How can a small protein grip a helical surface where oily side chains lie close to charged and polar ones? It has to cover the former without stranding the latter away from water. That is the problem posed by this target, a helix-turn-helix transcriptional regulator from Bacteroidota, or possibly one domain of it.

Target sequence: MHLSEEEVATILSIFDLIDKELNSRIDEFSQDVIVSHIDSLLNYANRFYKRQFITRKVVNNDLLTRLEQEIDTYFNNDTSASQGLPTVQFLAEKLHLSPSYLSDMLRSLIGQNAQQYIHEKLVNKSKELLSTTNQSVSEIAFQLGFEHSQSFSKFFKMKAKVSPLQFRQSFS

The starting design is an 84-residue minibinder that meets the target mainly through its first two helices: DAVKRIFERFSKLFKKLVRFFRRQIEEIEDGDGDEEEKRRKIKRMKRKIEKLRAVRGFFAFMVLEELEEDDDDDDDDDDDDDDD

The predicted pose of the binder on its target:
Amino acid sequence: MHLSEEEVATILSIFDLIDKELNSRIDEFSQDVIVSHIDSLLNYANRFYKRQFITRKVVNNDLLTRLEQEIDTYFNNDTSASQGLPTVQFLAEKLHLSPSYLSDMLRSLIGQNAQQYIHEKLVNKSKELLSTTNQSVSEIAFQLGFEHSQSFSKFFKMKAKVSPLQFRQSFS
Amino acid sequence: DAVKRIFERFSKLFKKLVRFFRRQIEEIEDGDGDEEEKRRKIKRMKRKIEKLRAVRGFFAFMVLEELEEDDDDDDDDDDDDDDD
Repeated sequence: MHLSEEEVATILSIFDLIDKELNSRIDEFSQDVIVSHIDSLLNYANRFYKRQFITRKVVNNDLLTRLEQEIDTYFNNDTSASQGLPTVQFLAEKLHLSPSYLSDMLRSLIGQNAQQYIHEKLVNKSKELLSTTNQSVSEIAFQLGFEHSQSFSKFFKMKAKVSPLQFRQSFS
Repeated sequence: DAVKRIFERFSKLFKKLVRFFRRQIEEIEDGDGDEEEKRRKIKRMKRKIEKLRAVRGFFAFMVLEELEEDDDDDDDDDDDDDDD
């Protein structure tokens, strides 16, 4: 157990305070009260994280750094254009991890499974290319590993809420 | 066990909190006022949702660490936004 009974009781009491506020009549102060409790939880989480995971934090930061590098390499070196979208299996193999372990680590560190992480990076890379290059939407789609530009456009619109062309036009 | 109970309880609270902040965003969008001020308020609300996710991730990690030999978890999230 990494938390004492006293620490557990403190966390649960903060949950009770938030729940009470949400179940009461909401007023102009409710948001500030709730946010103050959430900030308190973040401060406790940070304290516990530092205390319990100093050695594991170093390993986990290296893992995230390596994962970012592998994804950047995948998109920038034409690997995606020849092999398609990156898979959880591919990234796990590059890092010498099982797909399950990679997803568990990402869920712990950033609140996303591995597939969600890949999708977020894909959207962010898409936004980068749309805003910093003159490549067509079709060229970007194929560079990122989509077989069809329509699949890319559908994916981008679902995640970014605007079409790739609309997104690009916001920077002109 | 206590960490699992914390995570389960926070997961229920998390859903209520996300709903609360999203309702606040909708009220800002539907209200009268300057569009730039609305955008700033919405950005602040979205940051609060990200804080919630960070707290949830921390408690999930603590549960995972107690179950350190548990090697299979839910990777089947990829049924939700497939390209046709």

Nothing here is measured in a lab; every structure and every effect is a computed prediction. Mutations always refer to the binder.

## Mutant 1

In V3D+F58R+E65M, the original V3 grazes target M1, F58 rests against target A45, F48 and Y49, and E65 forms a salt bridge with target R56. How does predicted affinity change?

Result: It probably stays about the same, so the starting design remains. The binder shifts, R58 hydrogen-bonds to target N46, and M65 lies against target H2, R56 and V59. Gains may offset losses.

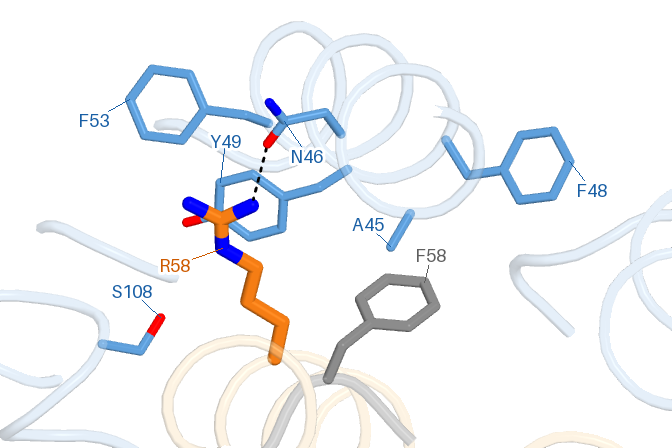
F58R near target A45, N46, F48 and Y49, with the old side chain gray, the new one orange and target residues blue. The close-ups each come from a single predicted structure, whose polar contacts are dashed; the text counts only contacts that most of the models share.

## Mutant 2

F20H+M45Q+V55W+E65Q alters F20, which covers target L22, I26, Q31 and I34, and V55, which meets target L41 and L42. Would it compromise the predicted hold?

Result: Yes, severely. No reliable bound arrangement emerges. Histidine may be too polar for its patch, or tryptophan too bulky.

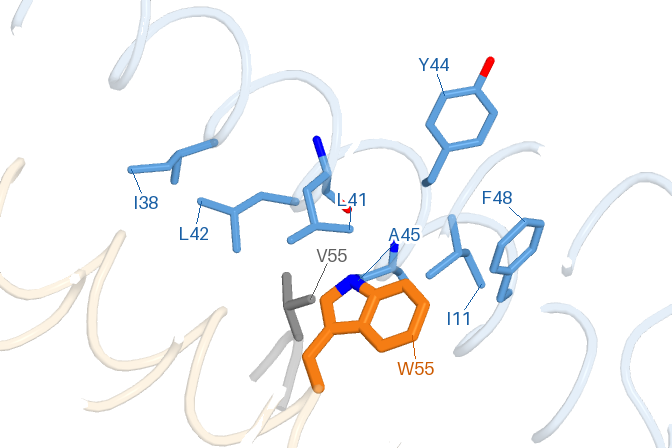
V55W among target I38, L41, L42 and A45.

## Mutant 3

L17Q+F61L+L64E replaces a leucine touching target I18 and L22, plus two residues with little contact. Is predicted binding an improvement or a regression?

Result: A large regression, with no dependable placement. Glutamine's amide may be a poor substitute for leucine between hydrocarbon side chains.

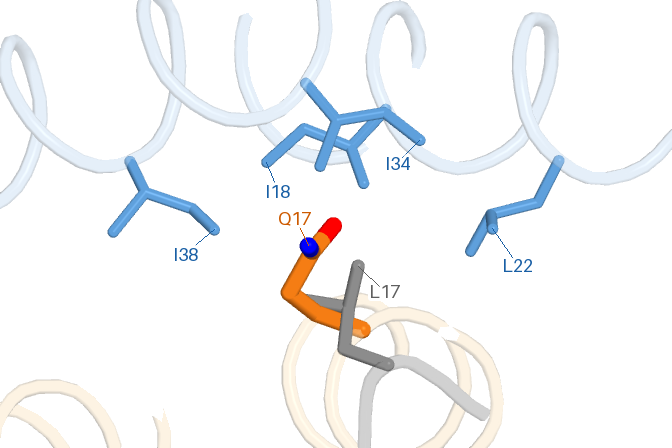
L17Q, overlaid on the earlier pose, near target I18 and L22.

## Mutant 4

K16Y+F20T+V55L+E66F changes F20, V55 and the lysine that pairs with target D19. Is predicted binding diminished?

Result: Yes, greatly, and the binder's position becomes uncertain. Tyrosine cannot form the salt bridge, and threonine probably covers less than phenylalanine.

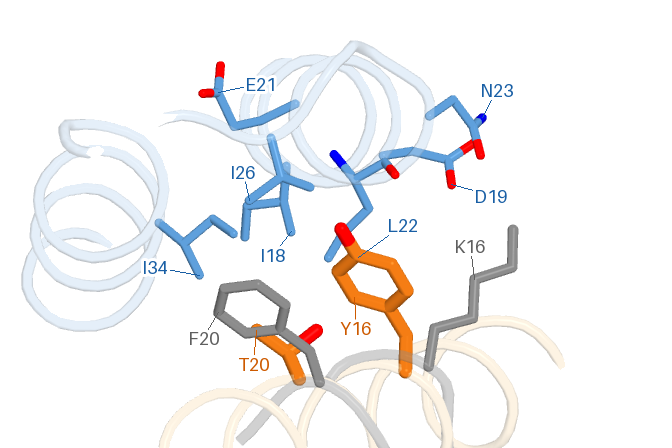
F20T and K16Y, overlaid on the earlier pose, near target D19, L22, I26 and I34.

## Mutant 5

In I6M+F10I+D81Y, the original I6 nestles among target V8, I11, L12 and F15, and F10 also meets target F15. Is this a stronger predicted binder?

Result: No, much weaker, with no trustworthy complex. Both interface replacements remain hydrophobic, which suggests that shape matters too.

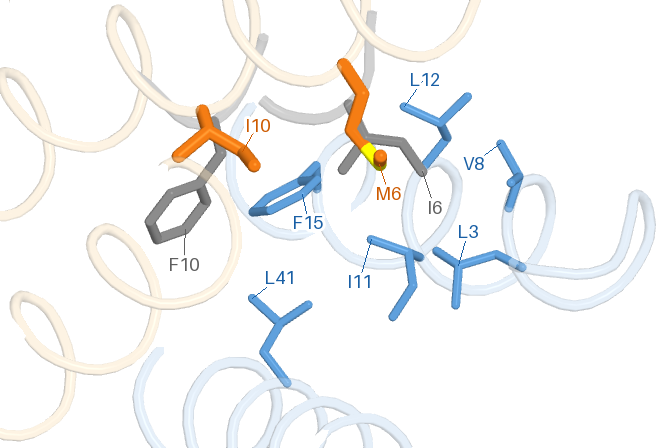
I6M and F10I beside target V8, I11, L12 and F15.

## Mutant 6

F20P+F59S+D78S removes two rings, including F59, which contacts target I11 and F15. Judging by predicted binding, keep or toss?

Result: Toss; binding worsens sharply and docking is uncertain. Proline may disrupt helix 1, while serine offers little hydrophobic surface.

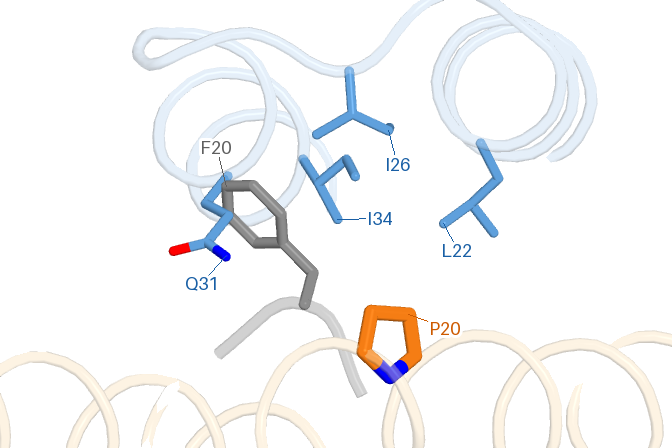
F20P facing target L22, I26, Q31 and I34.

## Mutant 7

I6L+F20M+F59M+D83P swaps three of these hydrophobic contacts for other hydrophobic residues. What happens to predicted affinity?

Result: It probably falls steeply; the binder finds no clear seat. Flexible methionines may not reproduce the fit of flat rings.

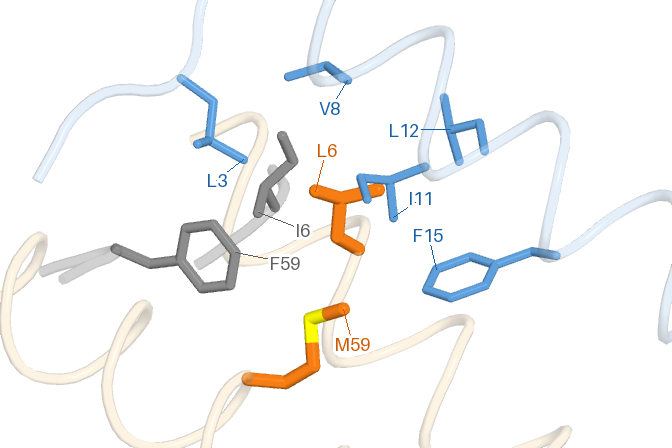
I6L and F59M near target I11, L12 and F15.

## Mutant 8

I6Q+F21L+L52I+E65K alters I6, along with F21 on target V35 and I38, and L52 on target I38. Is the hold likely to suffer?

Result: Yes, it is predicted to loosen greatly, leaving no reliable pose. Glutamine would bring polarity into an oily cluster, though the other mutations may contribute.

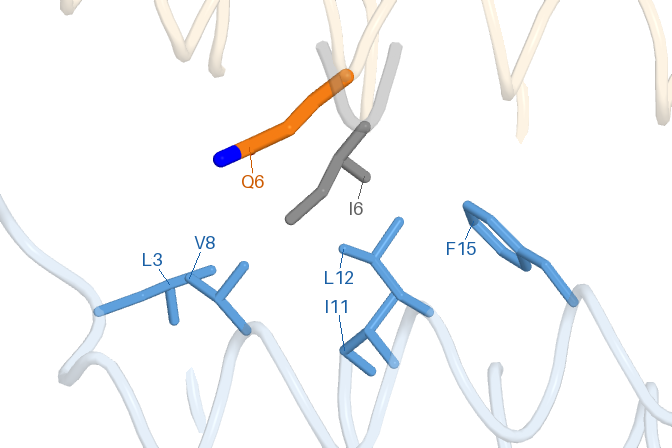
I6Q, overlaid on the earlier pose, among target V8, I11, L12 and F15.

## Mutant 9

A2I+L17Y+K51Y+D77Y changes L17, A2 beside target V8, and K51, which pairs with target D39. Does predicted binding advance or regress?

Result: It regresses badly, without a credible complex. Tyrosine may fit poorly at 17 and cannot supply a positive charge at 51.

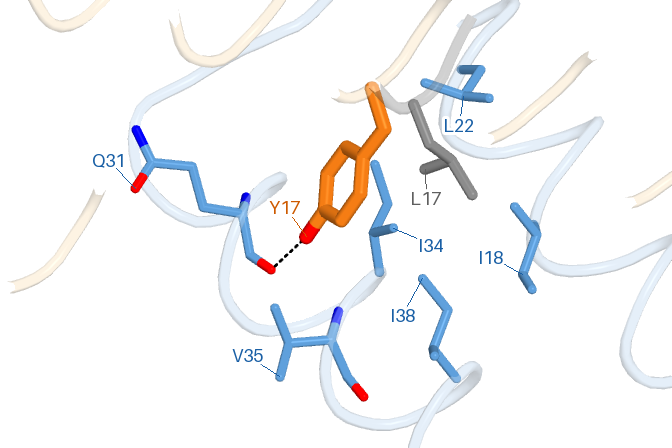
L17Y near target I18, L22, I34 and I38.

## Mutant 10

F20L+M45L+F61V+D72S puts leucine in place of both F20 and M45, which touches target Q31. Is computed binding reduced?

Result: Yes, heavily, and the placement is unresolved. Leucine may lack the breadth of the ring at 20, though that mutation is not isolated.

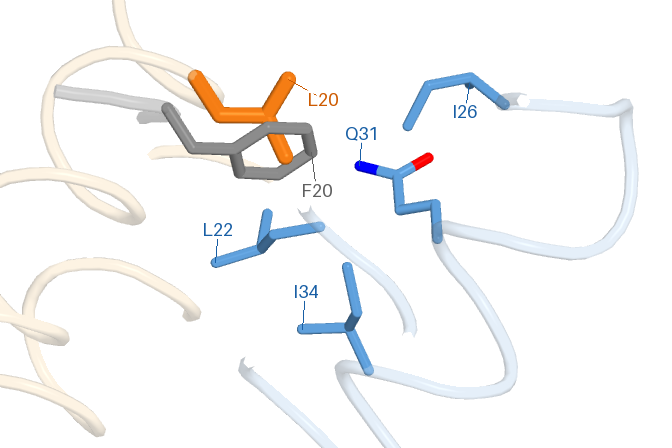
F20L opposite target L22, I26, Q31 and I34.

## Mutant 11

In L13I+Q24M+E65R+D75G, the original L13 touches target F15, I18 and D19, while Q24 brushes target Q31. Does it bind more strongly in the prediction?

Result: No, far more weakly. I13 keeps the same neighbors, but the binder shifts and L52 leaves target I38. R65 loses the salt bridge to target R56; since mutant 1 tolerates that loss, it is unlikely to be the whole explanation.

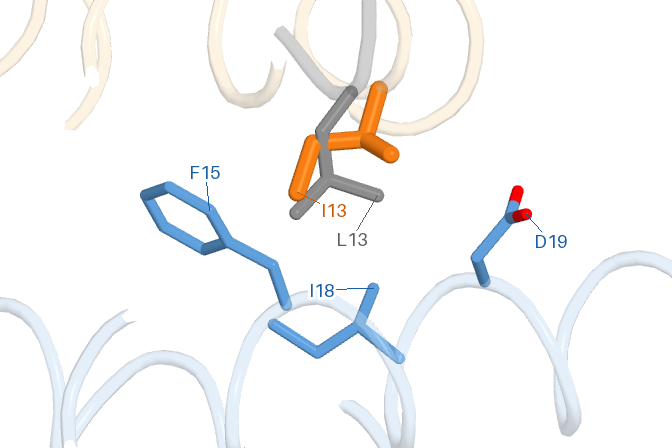
L13I beside target F15, I18 and D19, with the old binder overlaid on the new pose.

## Mutant 12

V3D+F10Y+Q24R+D81Y changes F10 on target F15, two residues skimming target M1 and Q31, and a tail residue with no steady contact. For predicted binding, keep or toss?

Result: Keep; binding improves, and all four mutations enter the best design so far. The pose adjusts, with Y10 touching both target F15 and L41. D3 hydrogen-bonds to the backbone of target M1, and R24 to target Q31. Keeping a ring while adding polar contacts plausibly helps, but no single mutation can take the credit.

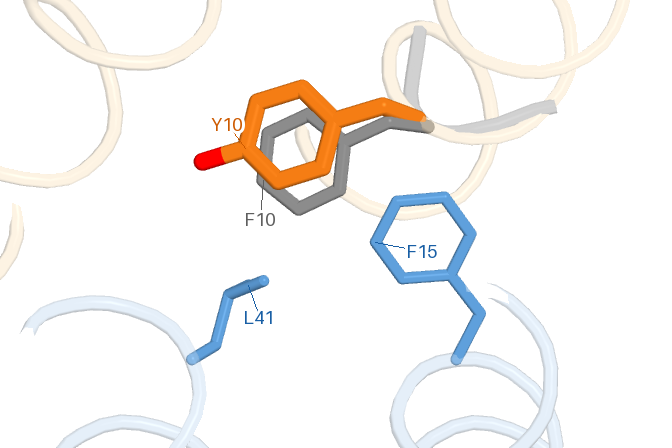
F10Y with target F15 and L41.

## Mutant 13

K48Q+F58R+E69D replaces K48, now touching target I38 and paired with target D39, and F58, on target F48 and Y49. How does predicted affinity respond?

Result: It probably rises, and all three mutations carry forward. Q48 meets target V35, while R58 lies along target A45 and Y49 and hydrogen-bonds to target N46. D3 loses its hydrogen bond as the binder shifts. Arginine's hydrocarbon stem and polar tip seem suited to this mixed patch, yet F58R also appears in the neutral mutant 1, so context probably matters.

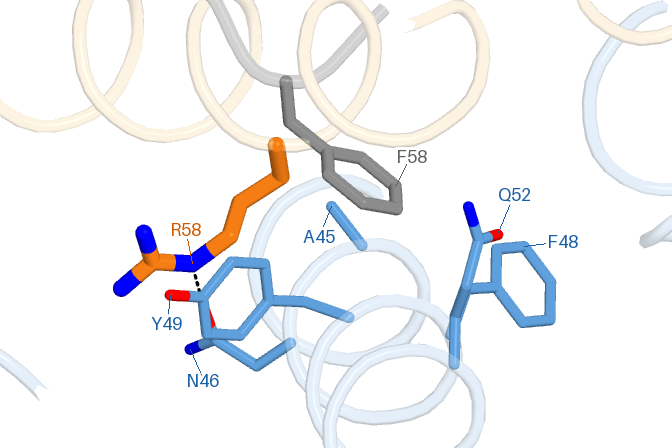
F58R beside target A45, N46 and Y49.

## Mutant 14

D1E+A2F+L17Y+L64Q changes L17 on target I18 and L22, L64 on target Y101, and the binder's first two residues. Would the modelled hold weaken?

Result: Yes, considerably. Y17 and Q64 retain those partners and F2 reaches target L3, but L13 loses target I18 and M62 loses target L3. The larger rings may displace their neighbors.

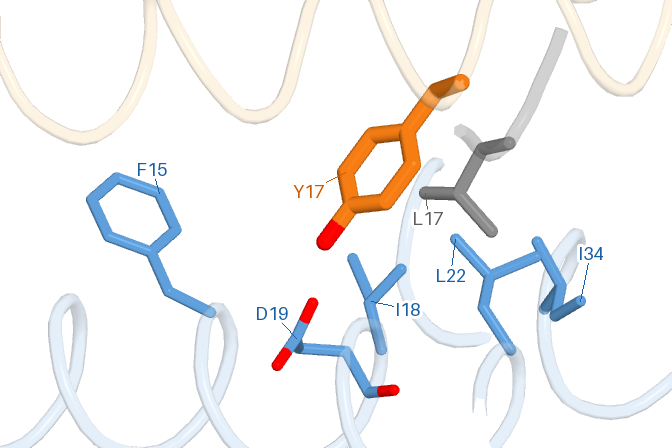
L17Y near target F15, I18 and L22.

## Mutant 15

I6T+K16R+L17I+V55T alters three hydrophobic contacts and the lysine paired with target D19. Is it a predicted improvement or regression over the best design so far?

Result: A major regression, with no settled pose. The threonines would place hydroxyl groups against oily surfaces, a likely cost.

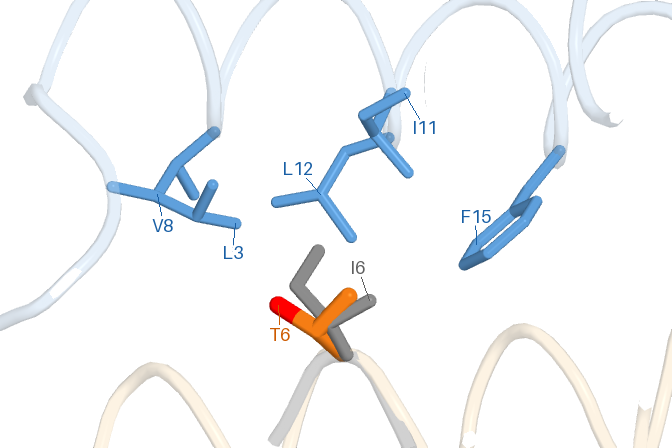
I6T, overlaid on the earlier pose, near target I11, L12 and F15.

## Mutant 16

In D3E+L13F+E66K, the original D3 grazes the target's first three residues and L13 contacts target F15 and I18. Is predicted binding diminished?

Result: Yes, so the mutant is dropped. E3 hydrogen-bonds to the backbone of target L3, but F13 trades target I18 for target D19. An aromatic ring may be poorly suited to that acidic neighbor.

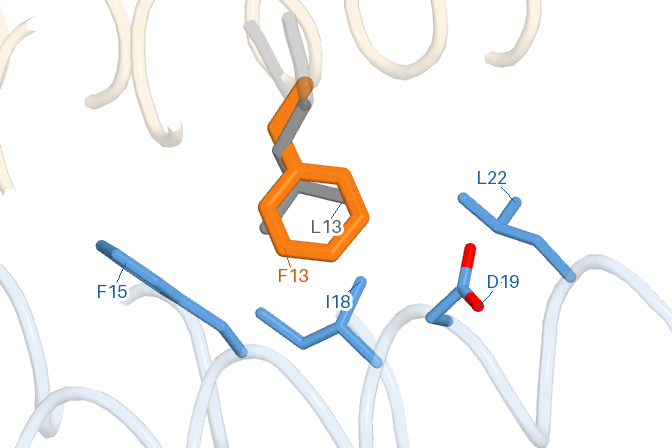
L13F among target F15, I18 and D19.

## Mutant 17

L17N+F20V+M62Y changes L17, F20 on target L22 and I34, and M62 on target L3, F48 and Q52. Is it predicted to outbind the best design so far?

Result: No, it is far weaker and cannot be reliably placed. Polar asparagine and short valine probably leave the patch around target L22 poorly covered.

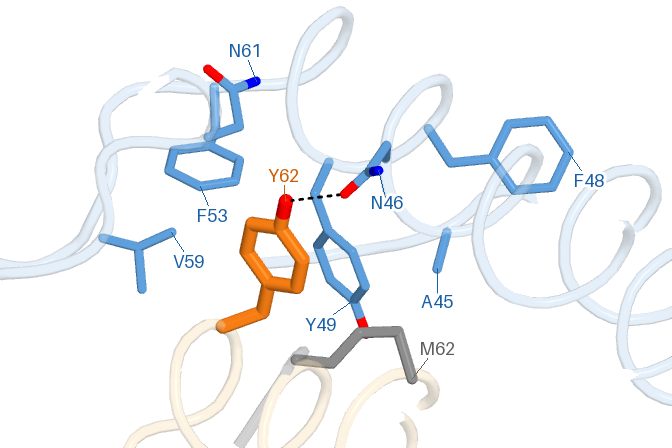
M62Y near target A45, F48, Y49 and F53.

## Mutant 18

D3N+R5F+E8L+R9E removes R9's salt bridge to target D16 and changes D3 and R5, both only lightly in contact. On predicted binding, keep or toss?

Result: Either; binding is about the same, and the best design so far stands. N3 hydrogen-bonds to the backbone of target M1, F5 meets target L12, and E9 still touches target F15. The new contacts may compensate, or the salt bridge may contribute little.

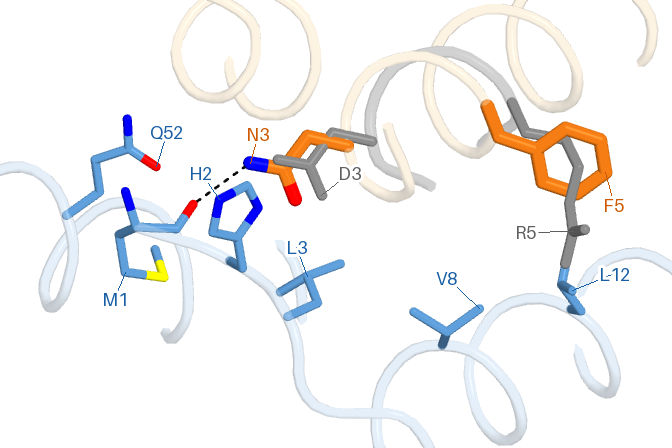
D3N and R5F near target M1, V8 and L12.

## What the target wants

The best design overall is mutant 13, carrying V3D+F10Y+Q24R+K48Q+F58R+E69D+D81Y. It has a confidently modelled interface and is predicted to bind far better than the start.

Final sequence: DADKRIFERYSKLFKKLVRFFRRRIEEIEDGDGDEEEKRRKIKRMKRQIEKLRAVRGRFAFMVLEELEDDDDDDDDDDDDYDDD

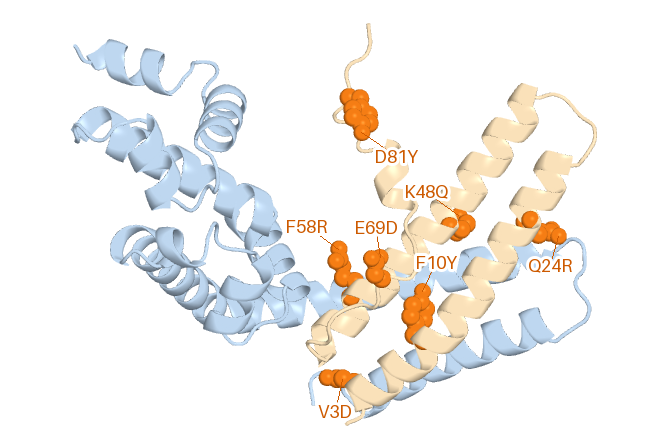
The final complex, with the target pale blue, the binder pale orange and side chains that differ from the start as orange spheres.

The predictions favor a closely fitted hydrophobic face. On binder helix 1, that means I6, a ring at 10 and L13 around target F15, then L17, F20 and F21 across target I18, L22, I34 and I38. On helix 2, L52 and V55 cover target I38, L41 and L42, F59 meets target F15, and F61 and M62 reach target Y49 and F48, respectively.

Around this face, the favored design places long polar side chains: binder R24 and R58 hydrogen-bond to target Q31 and N46, while binder K16 and K51 pair with target D19 and D39. The salt bridges from binder positions 9 and 65 appear replaceable.

The predictions argue against polar, bulkier or even similar replacements at binder positions 6, 13, 17, 20, 55 and 59. Every mutant that alters one fares worse, although each carries other mutations too, so the importance of any single position remains an inference.